# A nanobody against a Saprospirales prolyl isomerase

The target was a peptidyl-prolyl cis-trans isomerase from Saprospirales, possibly a single domain of the full protein. Enzymes of this class speed rotation about the peptide bond preceding proline.

Target sequence: MYYDVVLTDIETEEERQSRLDVVRQRESEIAGKVGVTVQQYSAGQLAGEIKTTASGLKYIIHEEGSGDTPKPGNNVSVHYYGVLTDGTMFDTSFKNGEPISFPIGMGRVIPGWDEGIALLKPGGKATLFIPSQLGYGEQGSPPVIPPNAELIFYVEREK

The site comprised an aromatic cluster (Y80, F90, W113, Y136 and F153), a stretch from M89 to N96, and a proline-rich loop from S141 to I145. The binder was a 117-residue nanobody, numbered sequentially rather than by an antibody convention.

Starting sequence: QVQLQESGGGLVQPGGSLRLSCAASGSILASTNNGWYRQAPGKQRELVAAIAFTGALYYADSVKGRFTISRDNAKNTVYLQMNSLKPEDTAVYYCTANELLLGRIYWGQGTQVTVSS

Backbone model:
């Protein structure tokens, strides 16, 4: 019995492994860049590049993208790599090999994301520096996010 | 819909052991952070152990060295091995699956653990 008897969109195991290798390499490259950003941020070397909103969200736009920023309720698709200020990774979209999708501005993600992702057009890329009140607060999220943690997210808005 | 169901609770003498299990419907556990909370009568619910999808572990000071959390992704099940049980471990134990960024925390119905002579 052959899975390949009917030509469909179904991935072969070889194609799946090749796609996963690409995803792993992209994640590795992003992790390296994020590590440098963490070191620069901790050393105060990004102060001239960082913008701060009224809520206290800090960010750097790397690429603004093209098209429109999203309206509340629009579905957005985002790749991300999230670390603590010591560089420890706590979450990444590359764990699933795909970006996450959610309706922006509806409280489906932490407040720093609802605000930060809303700044980006499709194809936009940014680093978000999220104070704990816009993240997981005094409680954190054990085991990976301690109380009162500032979060650093590299994000790419796909759509 | 994600559902979590605990099992393995019961009555045990001080110094004894129990193994709690938490079975999930759906394949949620591989991409969530999982935990065990407990709530004794008249007390606030407290986190006793957690395991992240990355493998990172947390234990409350009151249970370190006695409790071990583990996860079997193939069986979609989280475990809490509880050794050297004390009367103060008496509580309802709840398992959780925490989606982190997507903001949802799923809770089980709870299983009673009673440590008494």
């Amino acid at each position: 019995m052959y899975y390949d008897v009917v030509l469909t969109d179904i991935e072969t195991e070889e194609e799946r492994q090749s796609r996963l290798d690409v995803v792993r390499q992209r994640e590795s490259e992003i992790a390296g860049k994020v590590g440098v950003t963490v070191q620069q941020y901790s050393a105060g070397q990004l102060a001239g590049e960082i913008k701060t909103t009224a809520s206290g969200l800090k960010y750097i736009i790397h690429e603004e993208g093209s098209g429109d920023t999203p309206k509340p309720g629009n579905n957005v698709s985002v790749h991300y790599y999230g670390v603590l200020t010591d560089g420890t990774m706590f979450d990444t979209s590359f764990k699933n090999g795909e970006p996450i999708s959610f309706p922006i501005g509806m409280g489906r993600v932490i407040p720093g994301w609802d605000e930060g992702i809303a700044l980006l057009k499709p194809g936009g890329k940014a680093t978000l520096f999220i104070p704990s009140q816009l993240g997981y607060g005094e409680q954190g999220s054990p085991p990976v996010i301690p109380p009162n943690a500032e979060l650093i997210f590299y994000v790419e808005r796909e759509k | 819909q994600v559902q979590l169901q605990e099992s393995g609770g019961g009555l045990v003498q001080p110094g004894g052991s129990l193994r709690l299990s938490c079975a999930a419907s759906g394949s949620i556990l591989a991409s969530t952070n999982n935990g065990w909370y407990r709530q004794a009568p008249g007390k606030q619910r407290e986190l006793v152990a957690a395991i992240a999808f990355t493998g990172a572990l947390y234990y409350a000071d009151s249970v370190k060295g006695r409790f071990t959390i583990s996860r079997d992704n193939a069986k979609n099940t989280v475990y809490l091995q509880m050794n050297s049980l004390k009367p103060e471990d008496t509580a309802v134990y709840y398992c959780t699956a925490n989606e982190l960024l997507l903001g949802r925390i799923y809770w089980g119905q709870g299983t009673q653990v009673t440590v008494s002579s």

All structures and binding outcomes described here were computed, not measured. Each round changed the running best and was compared with it.

## The proline-rich loop and the aromatic cluster

Round 1 made the change A56→L in CDR2, where alanine only grazed target P143 and V144. Introduced into this binder, it was a predicted setback and was not kept. Leucine made no firmer contact, while binder L100 gained target V144 and binder L101 lost target V109. The extra bulk apparently found nothing to fill.

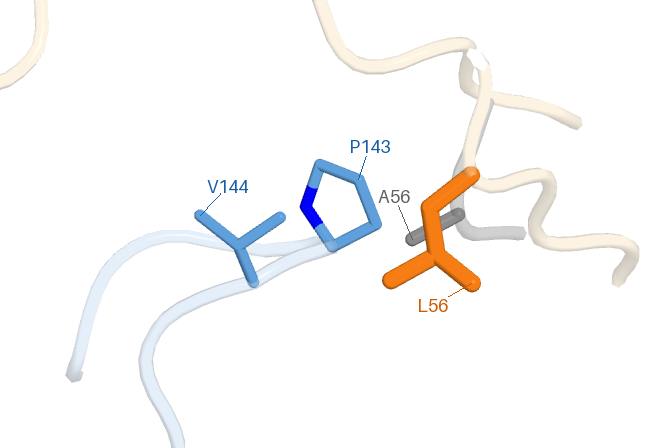
A56→L beside target P143 and V144, with the old side chain gray, the new one orange and target residues blue. Each close-up shows one of several predicted models, with close polar atoms joined by dashes; the discussion ignores those that don't recur across predictions.

Round 2 introduced L101→I in CDR3. Leucine lay against target Y80, I100, V109, I110 and W113, and made a backbone hydrogen bond to Y136. The change was predicted to strengthen binding and entered the running best. Isoleucine kept Y80, I100 and W113 and reached F153, giving up the rest. Its branching nearer the backbone may have suited this aromatic pocket better.

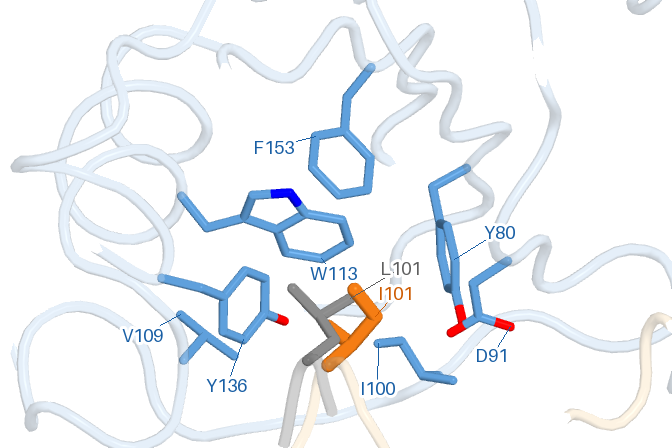
L101→I among target Y80, I100, V109, W113, Y136 and F153.

Round 3 tested N98→L in CDR3. The asparagine, initially hydrogen-bonded to target S141, now only brushed it. Introducing leucine raised the predicted affinity, and it was carried forward. It touched S141 just as lightly, so the contacts did not explain the gain.

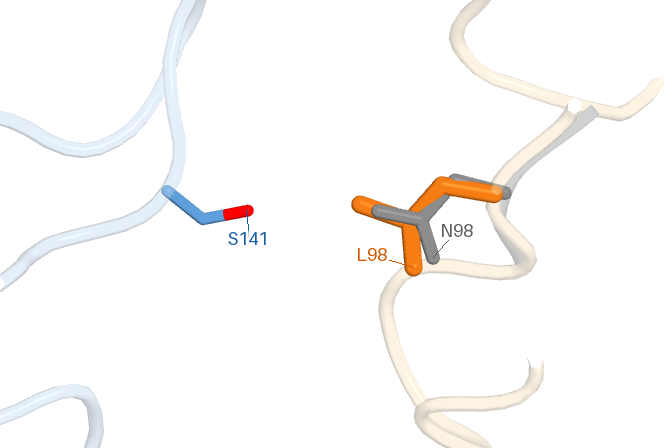
N98→L beside target S141.

## The M89–N96 stretch and its surroundings

In round 4, T54→D replaced a CDR2 threonine that rested on target M89 and F90. The variant showed much poorer predicted binding and was dropped. Aspartate only skimmed M89 and V144, although binder F53 picked up F90. A carboxylate, being costly to strip of water, was probably ill suited to this nonpolar patch.

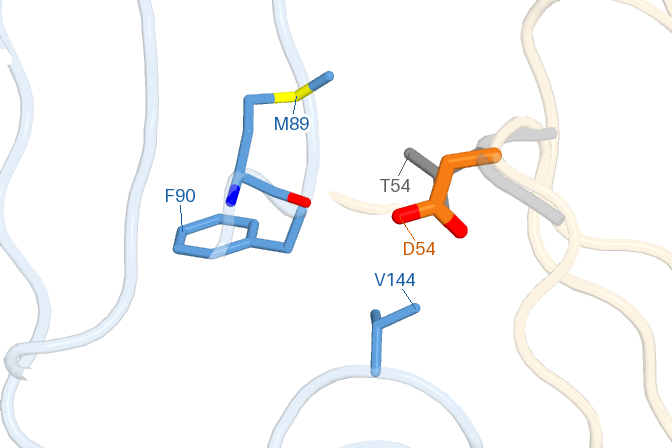
T54→D near target M89, F90 and V144.

Round 5 combined S31→N in CDR1 with L98→Q. The old residues lightly touched target N96 and S141, respectively. The resulting sequence bound more loosely in the model and was set aside. N31 formed a hydrogen bond to N96, whereas Q98 had no persistent target contact. The new bond did not secure a net gain, but neither change could be blamed individually.

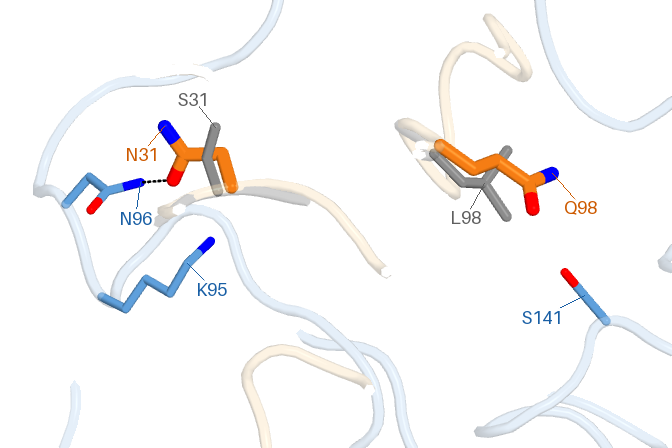
S31→N and L98→Q with target K95, N96 and S141.

Round 6 made A50→M, at a CDR2 alanine seated against target P143. The predicted effect on binding was negative, so alanine stayed. Methionine met the same proline and gained no other partner, suggesting that a methyl group already sufficed there.

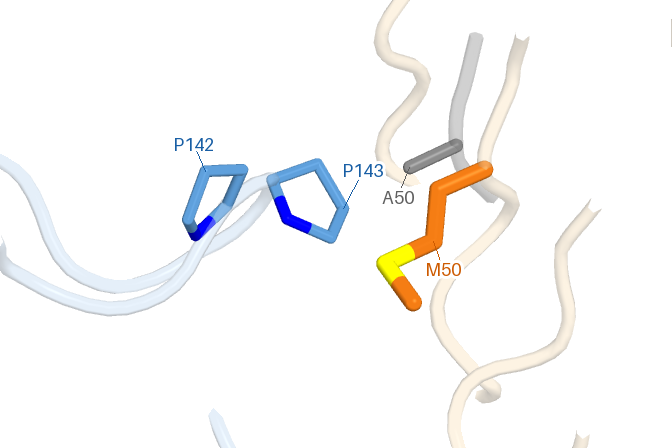
A50→M beside target P142 and P143.

Round 7 tried T54→I at the threonine lying on target M89 and F90. This was a computed setback and was not retained. Isoleucine preserved both contacts and added V144, so a larger nonpolar surface was not enough. Threonine's smaller size or its hydroxyl may have mattered.

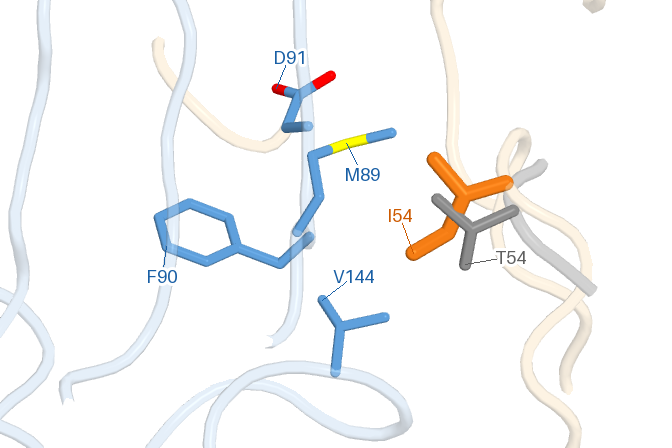
T54→I among target M89, F90, D91 and V144.

## Around Y136 and N96

Round 8 paired the reversion L98→N with L100→V. Binder L98 grazed target S141, while L100 nestled against F90, Y136 and I145 and made a backbone hydrogen bond to Y136. The pair was predicted to weaken binding greatly and was rejected. N98 still brushed S141. V100 kept F90 and both interactions with Y136 but exchanged I145 for D91, and binder Y58 lost target P142. Valine's shorter reach may have compounded the cost of undoing round 3.

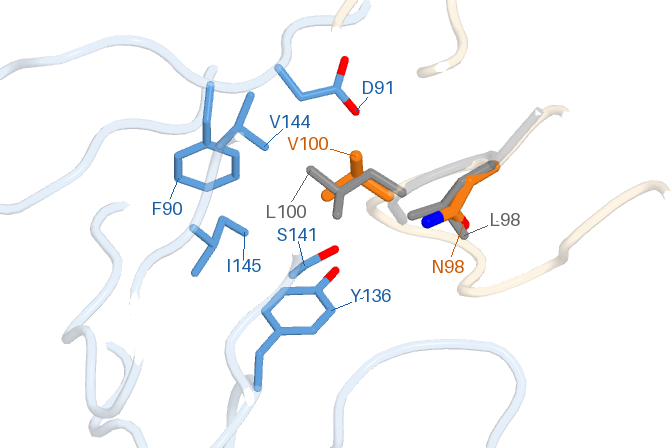
L98→N and L100→V with target F90, D91, Y136, S141 and I145.

Round 9 introduced S31→R, where serine made only glancing contact with target N96. Arginine lowered the predicted affinity and was discarded. It did lie against N96, but that contact may not have repaid the cost of restraining a long, charged side chain.

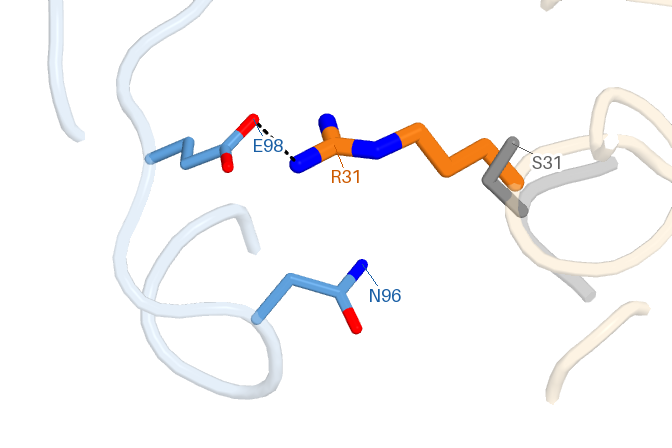
S31→R near target N96 and E98.

Round 10 made L98→I and L100→I together, replacing the leucine near target S141 and the one held by F90, Y136 and I145. The variant showed far poorer predicted binding and was abandoned. No reliable binding arrangement emerged, so new contacts could not be assigned. Branching close to the backbone might have disturbed CDR3 at either position.

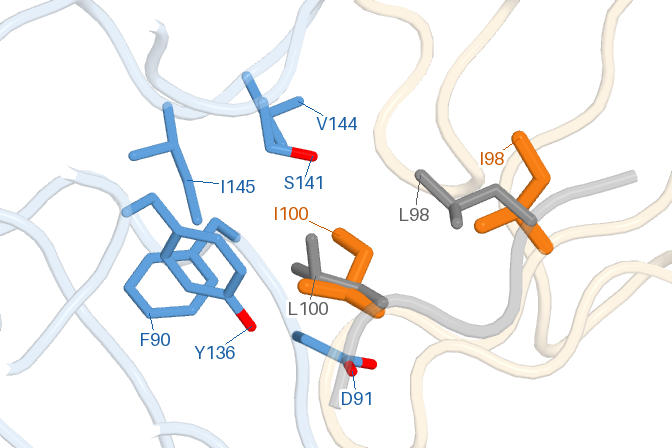
L98→I and L100→I with target F90, Y136, S141 and I145.

## CDR2 beside M89 and P143

Round 11 tested T54→S, removing a methyl group from the residue that contacted target M89 and F90. The modelled complex was much looser, and threonine remained. Serine only grazed M89 and V144, and binder A56 lost its seat on target P143. Together with aspartate and isoleucine, this suggested that the position needed some nonpolar contact, delivered by a side chain of threonine's particular size and polarity.

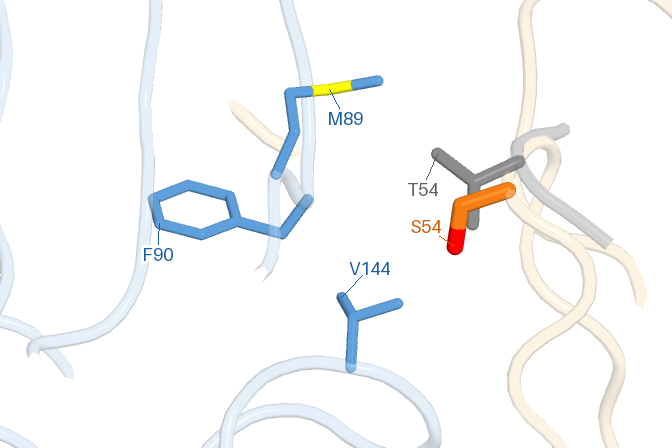
T54→S near target M89, F90 and V144.

Round 12 made A56→R, with the alanine now resting on target P143. The computed effect was negative, and the change was not adopted. Arginine hydrogen-bonded to the backbone of P143 and lay against V144. Since leucine had also cost ground here, a small residue seemed preferable even to one offering new contacts.

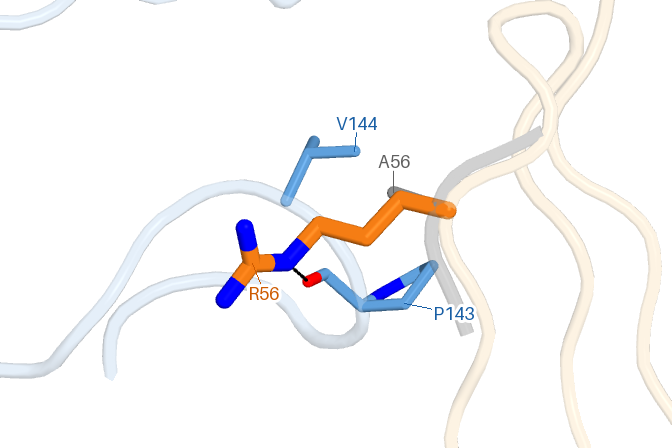
A56→R beside target P143 and V144.

Round 13 combined N33→D in CDR1 with A52→L in CDR2. Asparagine skimmed target P143 and V144, and alanine sat on P143. The pair was a predicted setback and was left behind. Both new residues met V144. Binder L47 gained target P143 and F53 gained T92, but A50 and A56 lost P143 and Y58 lost P142. The proline-rich loop appeared to have shifted, whether through added bulk, added charge or both.

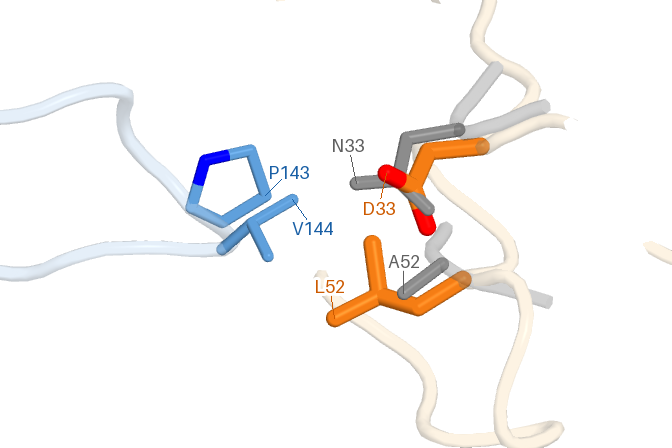
N33→D and A52→L beside target P143 and V144.

## CDR1 at D91 and N96, and the CDR3 contacts

Round 14 introduced S31→V and N34→V in CDR1. Serine brushed target N96, and asparagine had no lasting target contact. The pair was predicted to strengthen binding, and both joined the running best. V31 only grazed target K95, and V34 still lacked a steady partner. However, binder A30 gained a backbone hydrogen bond to target N96, and T32 settled against target D91 and hydrogen-bonded to it, while A52 loosened from P143. The valines may have acted by reshaping CDR1, though their separate contributions were unknown.

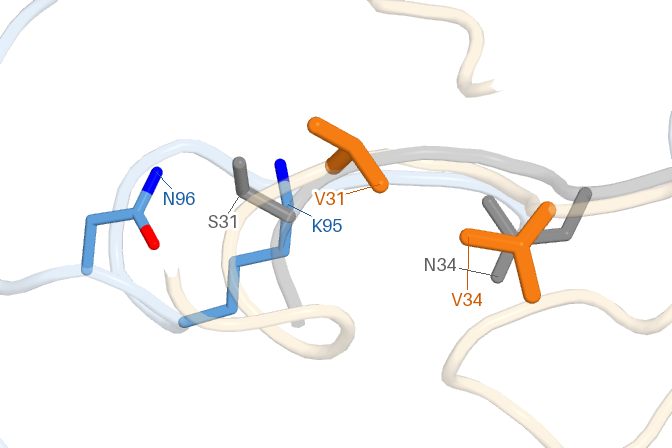
S31→V and N34→V with target K95 and N96.

Round 15 paired A52→M with L102→K in CDR3. Alanine lightly touched target P143 and V144, and leucine leaned on target F102. Introducing the pair sharply lowered the predicted affinity, so neither was kept. M52 pressed against P143 and V144, while K102 contacted target I100 instead of F102. Binder L47 gained P143 and I101 gained V109, but the CDR1 links to N96 and D91 disappeared. Either crowding at the proline-rich loop or a charge replacing a nonpolar contact could have been responsible.

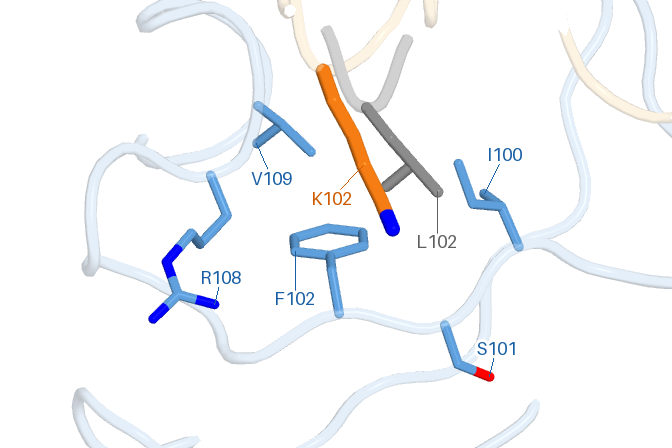
L102→K near target I100, F102, R108 and V109.

Round 16 made A50→L and I101→V. Alanine rested on target P143, and isoleucine filled the space among target Y80, I100, W113 and F153. The variant showed far poorer computed binding and was discarded. The model could not place it on the target with confidence. Leucine may have crowded the proline or valine underfilled the pocket, but the pair could not distinguish these possibilities.

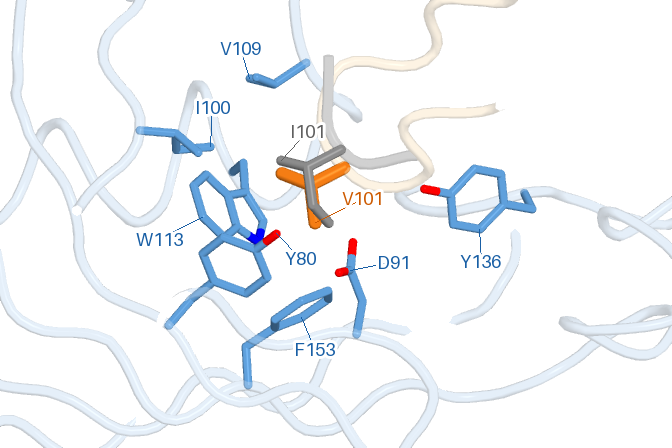
I101→V among target Y80, I100, W113, Y136 and F153.

Round 17 tested A30→S, at the CDR1 residue whose backbone hydrogen-bonded to target N96. This sequence was expected to bind more loosely, so alanine was retained. Serine had no steady target contact, and binder T32 lost its interactions with D91, although A52 regained P143. Because a side-chain change removed a backbone bond, an altered loop conformation was a likely cause.

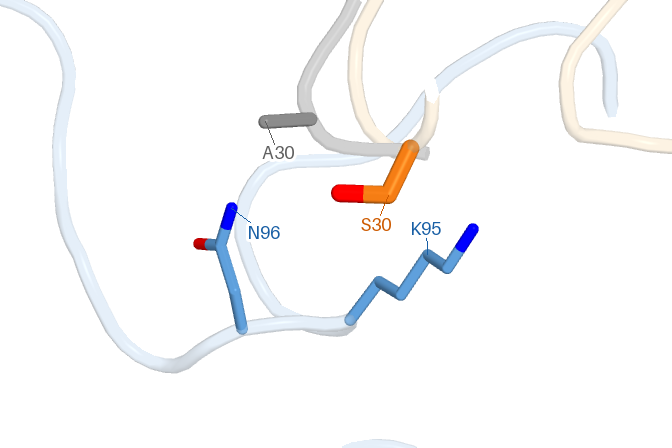
A30→S near target K95 and N96.

Round 18 made L98→I alone, where leucine just touched target S141. The predicted effect was strongly negative, and leucine stayed. Isoleucine had no persistent target contact. Binder A52 regained P143, but the CDR1 links to N96 and D91 vanished, and binder R104 approached the similarly charged target R108. Position 98 therefore seemed to influence the placement of the loops, and this change may also have contributed to the outcome of round 10.

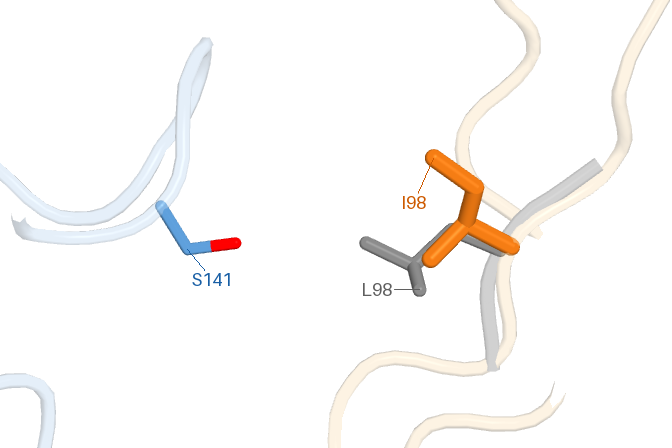
L98→I beside target S141.

## The interface as a whole

The overall best design came from round 14 and carried S31→V, N34→V, N98→L and L101→I. It was predicted to bind far better than the starting nanobody, with a confidently modelled interface.

Final sequence: QVQLQESGGGLVQPGGSLRLSCAASGSILAVTNVGWYRQAPGKQRELVAAIAFTGALYYADSVKGRFTISRDNAKNTVYLQMNSLKPEDTAVYYCTALELILGRIYWGQGTQVTVSS

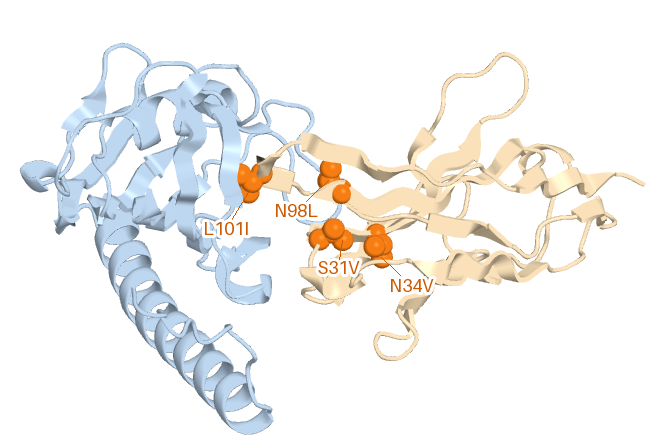
The final complex, with the target pale blue, the binder pale orange and side chains differing from the start shown as orange spheres.

The predictions favored a nonpolar CDR3 face. Binder I101 occupied the pocket of target Y80, I100, W113 and F153; L100 lay against F90, Y136 and I145 with a backbone bond to Y136; and L102 met F102. Leucine was preferred at binder position 98 despite its slight direct contact.

Against target P142 and P143, the favored surface combined binder N33, L47 and Y58 with small alanines at 50 and 56. Alanine also remained at 52, where larger residues were tested only in pairs. Binder F53 covered target M89, D91, T92 and K95, and threonine was the best residue tried at 54, beside M89. In CDR1, the predictions favored A30 and T32 hydrogen-bonding to target N96 and D91, with valines at 31 and 34.

They argued against bulk beside P143, replacement of binder T54, serine at 30, arginine at 31 and isoleucine at 98. Extra contacts alone were a poor guide, and preserving the fit of the loops appeared to matter more.